The target was an SsgA family sporulation/cell division regulator: MHSTVQGHVVMNLVVSNELSFRIVVDLEYDPSDPYAVRFTFHLPGDAPVTWVFARELLLDGISRPTGEGDVHIHPVGGEELSDVCIVLHSPEGDALLRASAPPLIAFLTRADRLVPMGEELTGGELEAELADILKGCENAG

The starting binder was a nanobody, numbered here sequentially rather than by an antibody scheme: QLQLVESGGGLVQAGGSMRLSCAASRNIGYMSVGWHRQAPGKQRELVAKIRGDKIDYADSVKGRFTISRDNTKNTVYLQMNSLKVEDTAVYYCAASPILSGKKYWGQGTQVTVSS

This is the structural model for those sequences.
Amino acid sequence: MHSTVQGHVVMNLVVSNELSFRIVVDLEYDPSDPYAVRFTFHLPGDAPVTWVFARELLLDGISRPTGEGDVHIHPVGGEELSDVCIVLHSPEGDALLRASAPPLIAFLTRADRLVPMGEELTGGELEAELADILKGCENAG
Amino acid sequence: QLQLVESGGGLVQAGGSMRLSCAASRNIGYMSVGWHRQAPGKQRELVAKIRGDKIDYADSVKGRFTISRDNTKNTVYLQMNSLKVEDTAVYYCAASPILSGKKYWGQGTQVTVSS
Repeated sequence: MHSTVQGHVVMNLVVSNELSFRIVVDLEYDPSDPYAVRFTFHLPGDAPVTWVFARELLLDGISRPTGEGDVHIHPVGGEELSDVCIVLHSPEGDALLRASAPPLIAFLTRADRLVPMGEELTGGELEAELADILKGCENAG
Repeated sequence: QLQLVESGGGLVQAGGSMRLSCAASRNIGYMSVGWHRQAPGKQRELVAKIRGDKIDYADSVKGRFTISRDNTKNTVYLQMNSLKVEDTAVYYCAASPILSGKKYWGQGTQVTVSS
């Protein structure tokens, strides 16, 4: 009974100012891991590579430079901020991806419809947490 | 899979020149590609690396070694000039697509510089 949100985008893997490669990236959001998104990069001649990072990092990075760990995202495309740059730090160096923002926003909108941002803890989980607090208060009192 | 095959190594007198080649089994244009070397009893060290237009050299080889590539042949070269005895090592070709953290290695080619 688990629904997931899946997307499919083309990004530019930027090697230099004059050299980039178009690659296919699969996007996935799974409510069973509600704080994370999964990007699977399809490299020429290699097995696909999956990166997992915070959904909030992706959302924030579309609007402003945002980084967490090995993943940094910032808007580009002049005044329109129509693209994002995604920088992935690995032991072998940094990979720089350029993507159009609208497909990423569409993916996040679909994910938000499934599990709204800020509501990753369900009502049941909140009730359990409140019950623990109240239980501790009873013991103190 | 990626296979890397080095060639061009051998014996050379100090002050001489030698060119190493690394042939890749497929397109490596998006990868970071370079040369490492390992002298007897020492750790493997980076010699030169190229990705796109960015080239990095170890301080010990700057001005003497030149890395280049021919993407139409999937081949990377190391031109070594003004060779010194301390350049004696097994030279390895390496390539990384970066995103995966993988590093592909060749089997190495011996370079011996005699005084």

The site comprised hydrophobic strand residues of the target, including Leu13, Val15, Phe21, Phe41 and Ala95, and loops bearing the acidic Asp46 and Glu92. All structures and changes in binding described here were computed, not measured. Throughout, replaced residues belong to the binder and their contact partners to the target.

## P97N/I98L

In CDR3, Pro97 grazed target Leu43 and Asp46, while Ile98 lay along Glu92 to Asp94 and made a backbone hydrogen bond to Ser90. The mutant was predicted to bind more avidly than the starting design and was carried forward. Leu98 kept the same contacts, while new hydrogen bonds from Asn97 to Asp46 and from binder Ser96 to Glu92 may have helped.

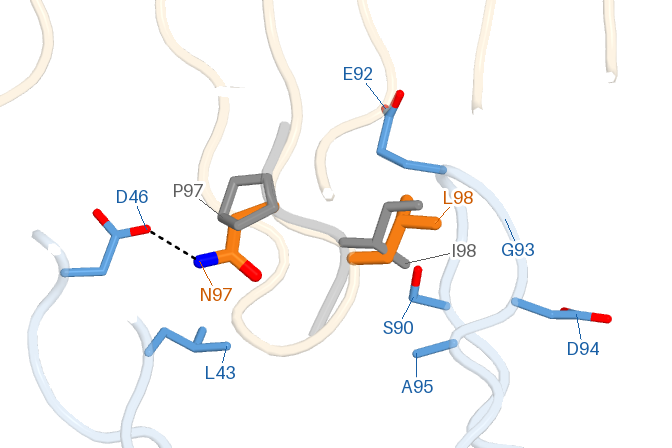
P97N/I98L near target Asp46, Ser90 and Glu92, with old side chains gray, new ones orange and target residues blue. These views use one predicted model apiece and draw its polar contacts as dashes; the discussion ignores those that don't recur across predictions.

## R26P/G52H

Arg26 in CDR1 formed a salt bridge with target Asp46 and hydrogen-bonded to the Gly45 backbone; Gly52 in CDR2 skimmed Val15 and Ser16. Modelling suggested poorer binding than for the best design so far. His52 bonded to the Val15 backbone, but proline lost both of arginine's polar contacts, probably the greater cost.

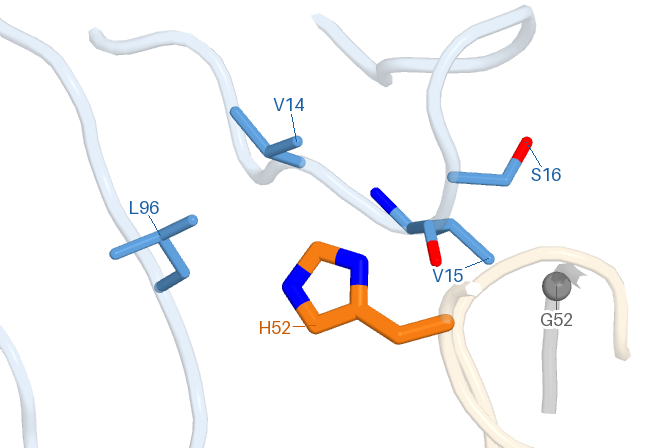
G52H beside target Val14, Val15 and Ser16.

## G52M/K103H

Gly52 lay near target Val15, and Lys103 in CDR3 formed a salt bridge with Glu92. The predicted effect on binding was strongly unfavorable. Met52 found little to touch, and the largely uncharged histidine offered Glu92 a hydrogen bond, perhaps a poor substitute for an ion pair.

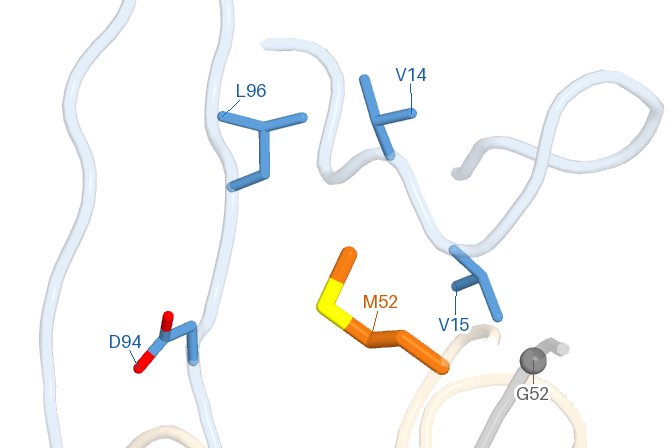
G52M near target Val15 and Asp94, with the old binder laid onto the new pose.

## G29W/D53Y

Gly29 had only glancing contact with target Val15, Leu19 and Phe21, as did Asp53 with Ser16. These replacements made for a worse predicted binder. Trp29 rested on Leu19 and Phe21, and Tyr53 hydrogen-bonded to Asn17, gains that left the decline unexplained.

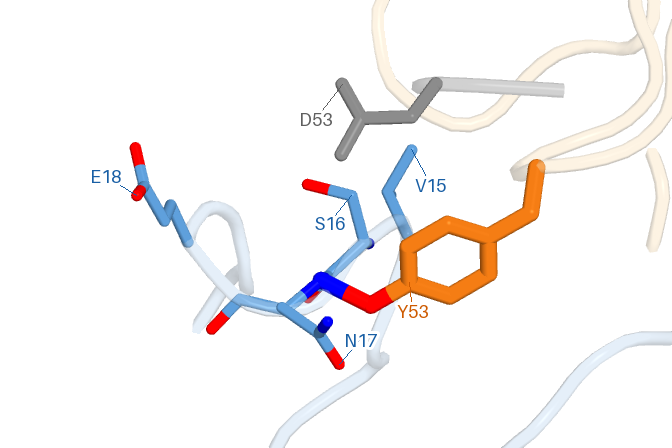
D53Y beside target Ser16 and Asn17.

## Y30I/D53E

Tyr30 in CDR1 lay against target Leu13, Phe21 and Leu43 and hydrogen-bonded to Asp46; Asp53 brushed Ser16. Computed binding was reduced. Ile30 lost the Leu43 and Asp46 contacts, and Glu53 brought its negative charge near target Glu18; either could have been responsible.

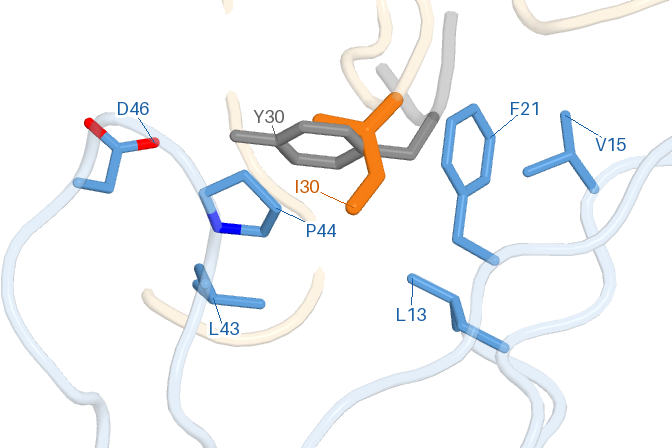
Y30I among target Leu13, Phe21, Leu43 and Asp46.

## L99W/K103R

Leu99 sat among target Phe41, Leu43 and Ala95, its backbone bonded to Trp51, while Lys103 paired with Glu92. In short, predicted binding was far worse. Arg103 kept the salt bridge. Trp99 reached additional hydrophobic residues but lost the backbone bond, suggesting that its bulk displaced the loop.

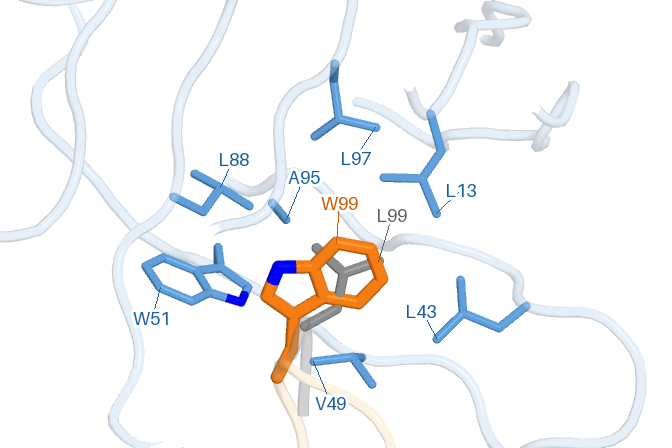
L99W among target Leu43, Trp51, Leu88 and Ala95.

## R26T/Y30K

Arg26 and Tyr30 both engaged target Asp46, and the tyrosine also covered Leu13 and Phe21. The mutant was expected to bind far less avidly than the best design so far. It could not be placed reliably on the target, possibly because two CDR1 anchors had gone at once.

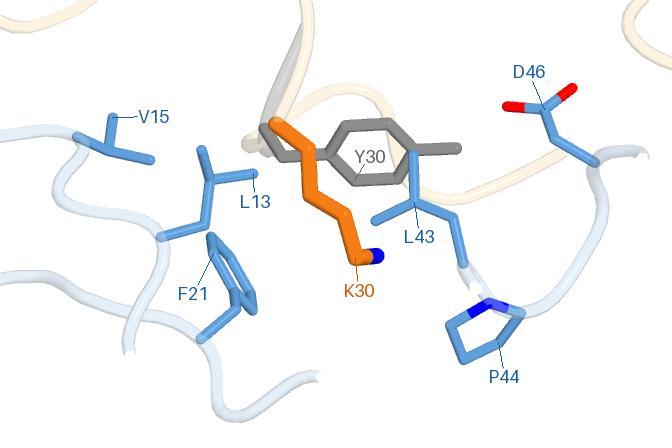
Y30K with target Leu13, Phe21 and Asp46.

## N97P/L98V

Asn97 hydrogen-bonded to target Asp46, and Leu98 contacted Ser90 and Glu92 to Asp94. The calculation suggested essentially unchanged binding, and the pair was not retained. Pro97 met Leu43 and Val98 added Ala95, so nonpolar contact may have offset the lost hydrogen bonds to Asp46 and Glu92.

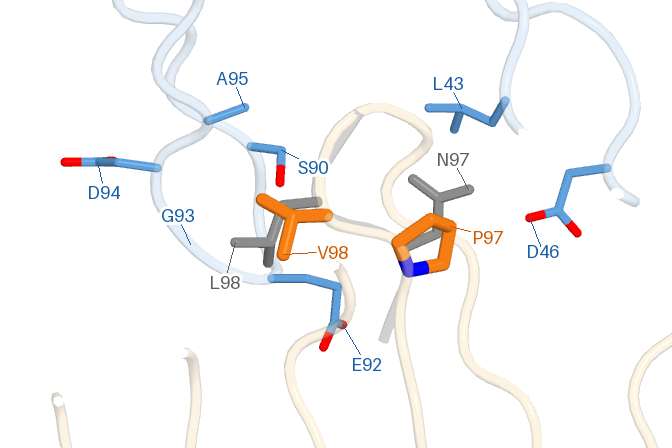
N97P/L98V near target Leu43, Asp46, Ser90 and Ala95.

## Y30I/L99D

Tyr30 touched target Phe21 and Asp46, and Leu99 occupied the hollow by Phe41 and Ala95. The modelled effect on binding was highly unfavorable. No dependable complex emerged; burying a carboxylate in hydrophobic surroundings was a plausible cause, alongside loss of the tyrosine.

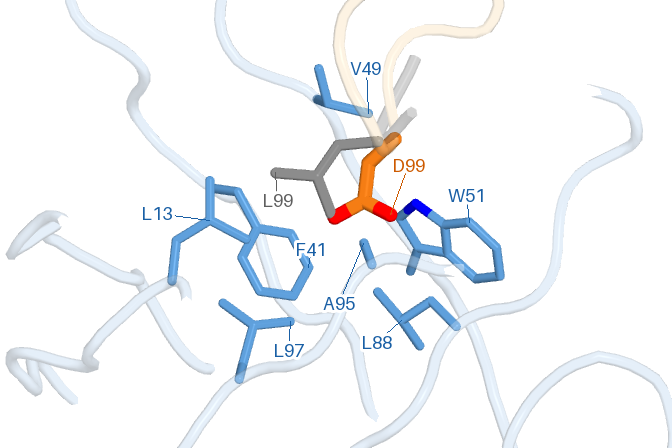
L99D near target Phe41, Trp51 and Ala95, with the mutant laid onto the earlier design's pose.

## G52Q/D53T

Gly52 and Asp53 both lay just within reach of target Ser16. Replacing them made for a poorer binder in the prediction. Gln52 bonded to the Asp94 backbone and Thr53 settled against Ser16, so the contacts gave no explanation. The CDR2 turn may have depended on glycine's flexibility.

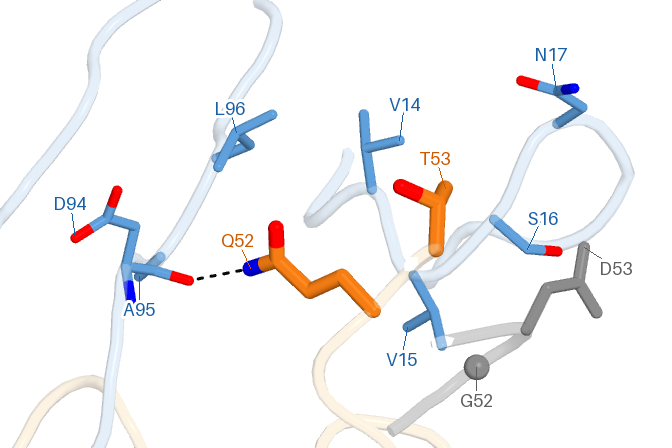
G52Q/D53T near target Ser16 and Asp94.

## R51Y/S96L/L98P/Y104T

All four residues made hydrogen bonds: Arg51 to the target Asp94 backbone, Ser96 to Glu92, the Leu98 backbone to Ser90, and Tyr104 to Asp46. Predicted binding improved, and this became the best design so far. Those bonds disappeared, and Thr104 made no lasting contact, but Tyr51 lay against Val15, Leu96 against Glu92 and Pro98 against Ala95. Nonpolar packing perhaps outweighed the lost bonds, although no single replacement could be credited.

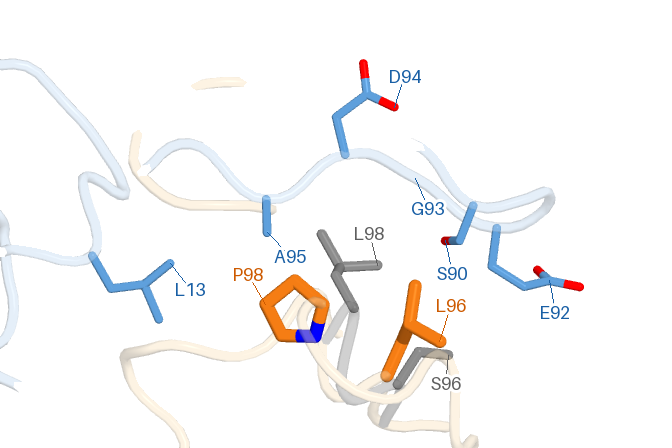
S96L/L98P near target Ser90, Glu92 and Ala95.

## G29L/L99W

Gly29 skirted target Leu19 and Phe21, while Leu99 touched Phe41, Leu43, Val49 and Ala95 and bonded to Trp51. Put briefly, the binding prediction was much worse. Both larger residues gained hydrophobic contacts, but Trp99 again forfeited the backbone bond, consistent with a size limit there.

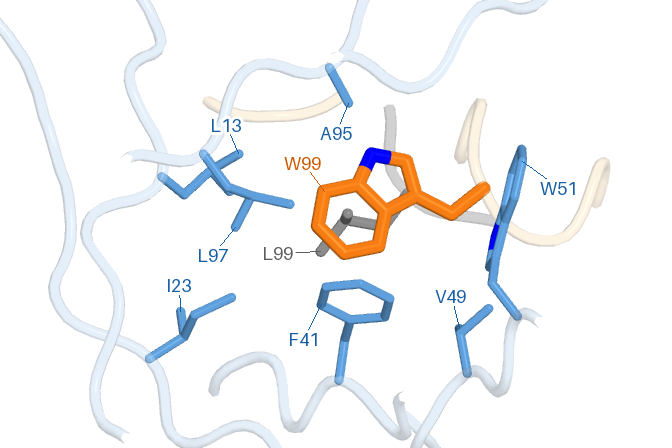
L99W among target Ile23, Phe41, Trp51 and Ala95.

## P98V/S100G

Pro98 rested on target Ala95, and Ser100 on Val49. The mutant was predicted to bind more avidly than the best design so far and took its place. Val98 restored the backbone bond to Ser90, probably because valine has the amide hydrogen that proline lacks. Gly100 nearly lost contact with Val49 but may have relaxed the loop.

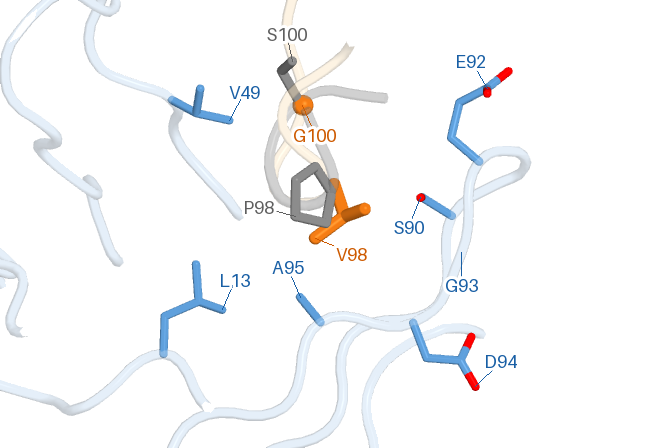
P98V/S100G near target Val49, Ser90 and Ala95.

## Y30R/D53T

Tyr30 contacted target Phe21, Leu43 and Asp46, while Asp53 hovered by Val15 to Asn17. Modelling pointed to weaker binding. Arg30 formed a salt bridge with Asp46 and bonded to the Pro44 backbone but left Leu43; Thr53 hardly engaged. Charge pairing perhaps could not replace the aromatic ring.

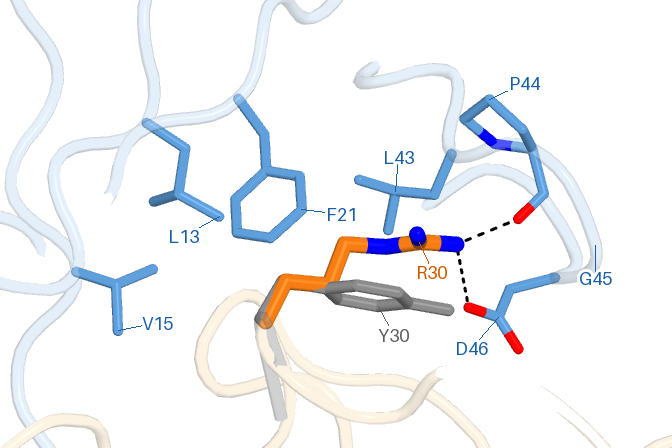
Y30R among target Phe21, Leu43, Pro44 and Asp46.

## Y51W/K103Y

Tyr51 covered target Val15, and Lys103 paired with Glu92. The computed effect on binding was markedly unfavorable. The binder's new Trp51 added contacts with Gly93 and Asp94, while Tyr103 hydrogen-bonded to Glu92. Losing lysine may have mattered, though binder Lys49 supplied another salt bridge to Glu92, leaving the explanation incomplete.

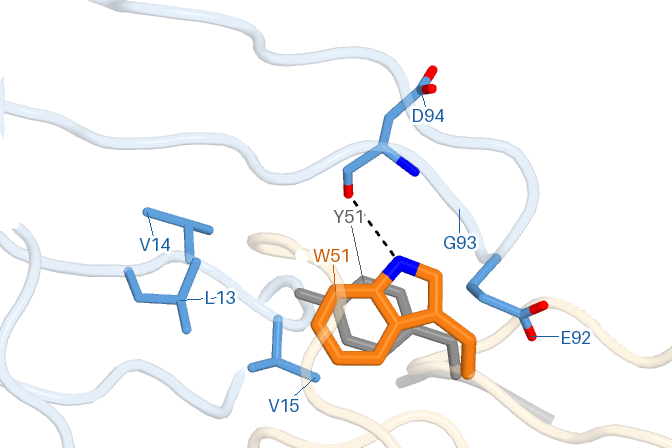
Y51W near target Val15, Gly93 and Asp94.

## R26Y/N27F/Y51L/L96N

Arg26 paired with target Asp46, Asn27 grazed Phe21, Tyr51 touched Val15, and Leu96 touched Glu92. The set made for a far worse predicted binder. Phe27 lay against Phe21, and Leu51 and Asn96 kept their predecessors' partners. However, binder positions 26 and 30 both lost hold of Asp46, a likely cause.

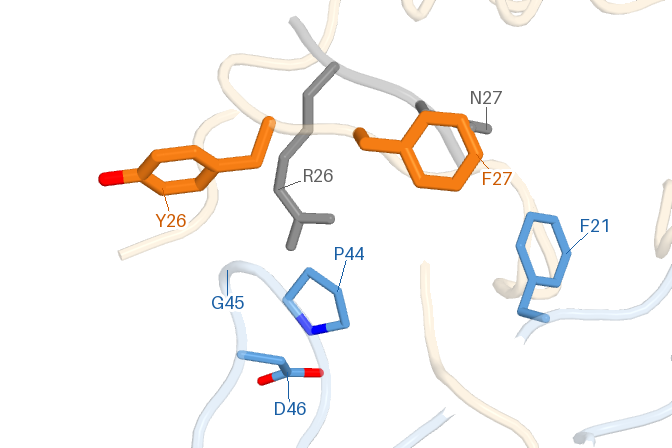
R26Y/N27F near target Phe21, Gly45 and Asp46.

## Y51R/G100S/K103R/T104Y

Tyr51 met target Val15, Gly100 brushed Val49, Lys103 paired with Glu92, and Thr104 had no stable partner. Predicted binding fell sharply. The three reversions recovered their original contacts with Asp94, Val49 and Asp46, and Arg103 kept the salt bridge. Lost packing against Val15 may have contributed, but hardly explained so large a decline.

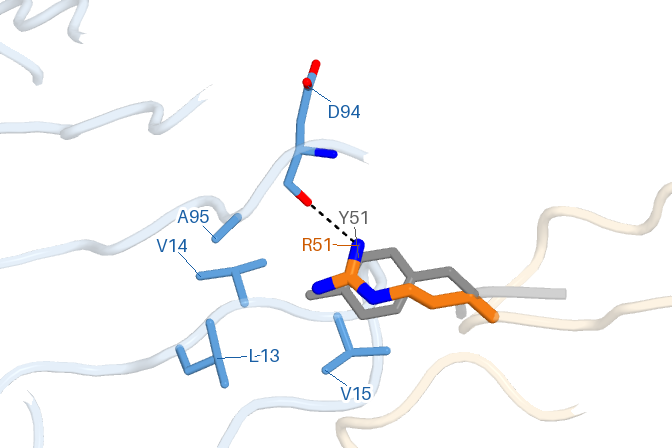
Y51R near target Val15 and Asp94.

## S32T/N97P

Ser32 in CDR1 hydrogen-bonded to the target Glu92 backbone, and Asn97 to Asp46. In a word, the prediction was neutral, and the pair was not adopted. Thr32 kept its bond and added packing, while Pro97 again exchanged Asp46 for Leu43, apparently an even trade.

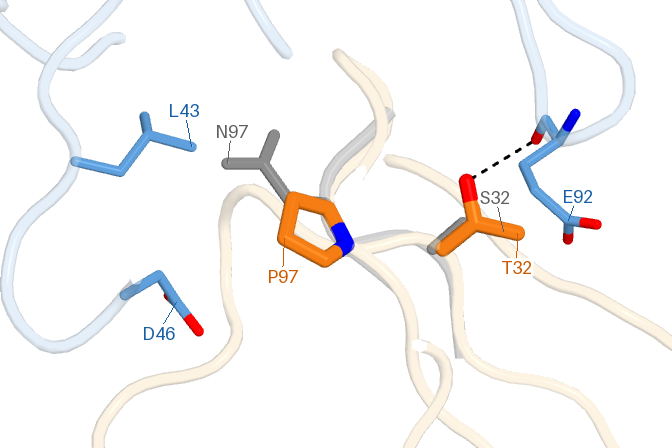
S32T/N97P near target Leu43, Asp46 and Glu92.

## The resulting design

The best design overall carried R51Y/S96L/P97N/I98V/S100G/Y104T: QLQLVESGGGLVQAGGSMRLSCAASRNIGYMSVGWHRQAPGKQRELVAKIYGDKIDYADSVKGRFTISRDNTKNTVYLQMNSLKVEDTAVYYCAALNVLGGKKTWGQGTQVTVSS

Its interface was modelled with confidence, and it was predicted to bind far better than the starting nanobody.

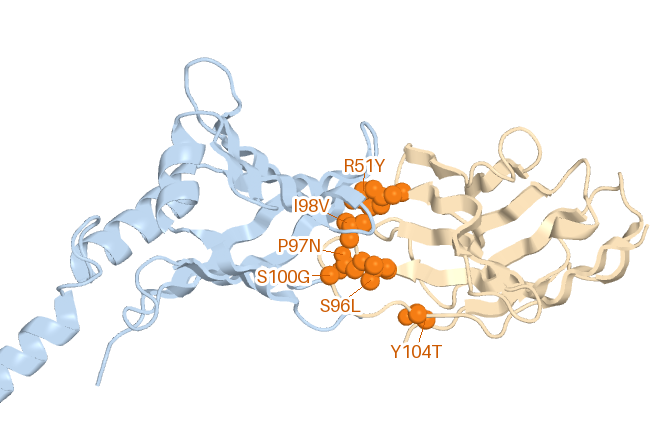
The whole final complex, with the target pale blue, the binder pale orange and side chains differing from the start as orange spheres.

The predictions favored a binder that engaged both acidic loops, with Arg26 and Tyr30 at target Asp46 and Lys103 at target Glu92. They also favored moderately sized hydrophobic residues in CDR3, Val98 and Leu99, whose backbones bonded to target Ser90 and Trp51. Binder Tyr51 and Leu96 supplied packing, and position 97 accepted asparagine or proline.

The predictions disfavored mutants with tryptophan or aspartate at binder position 99, larger residues at Gly29 or Gly52, or replacements of Arg26, Tyr30, Asp53 or Lys103. Because replacements always came in groups, these preferences remained inferences. Overall, preserving the polar anchors and the fit of CDR3 served predicted binding better than adding bulk to gain contacts.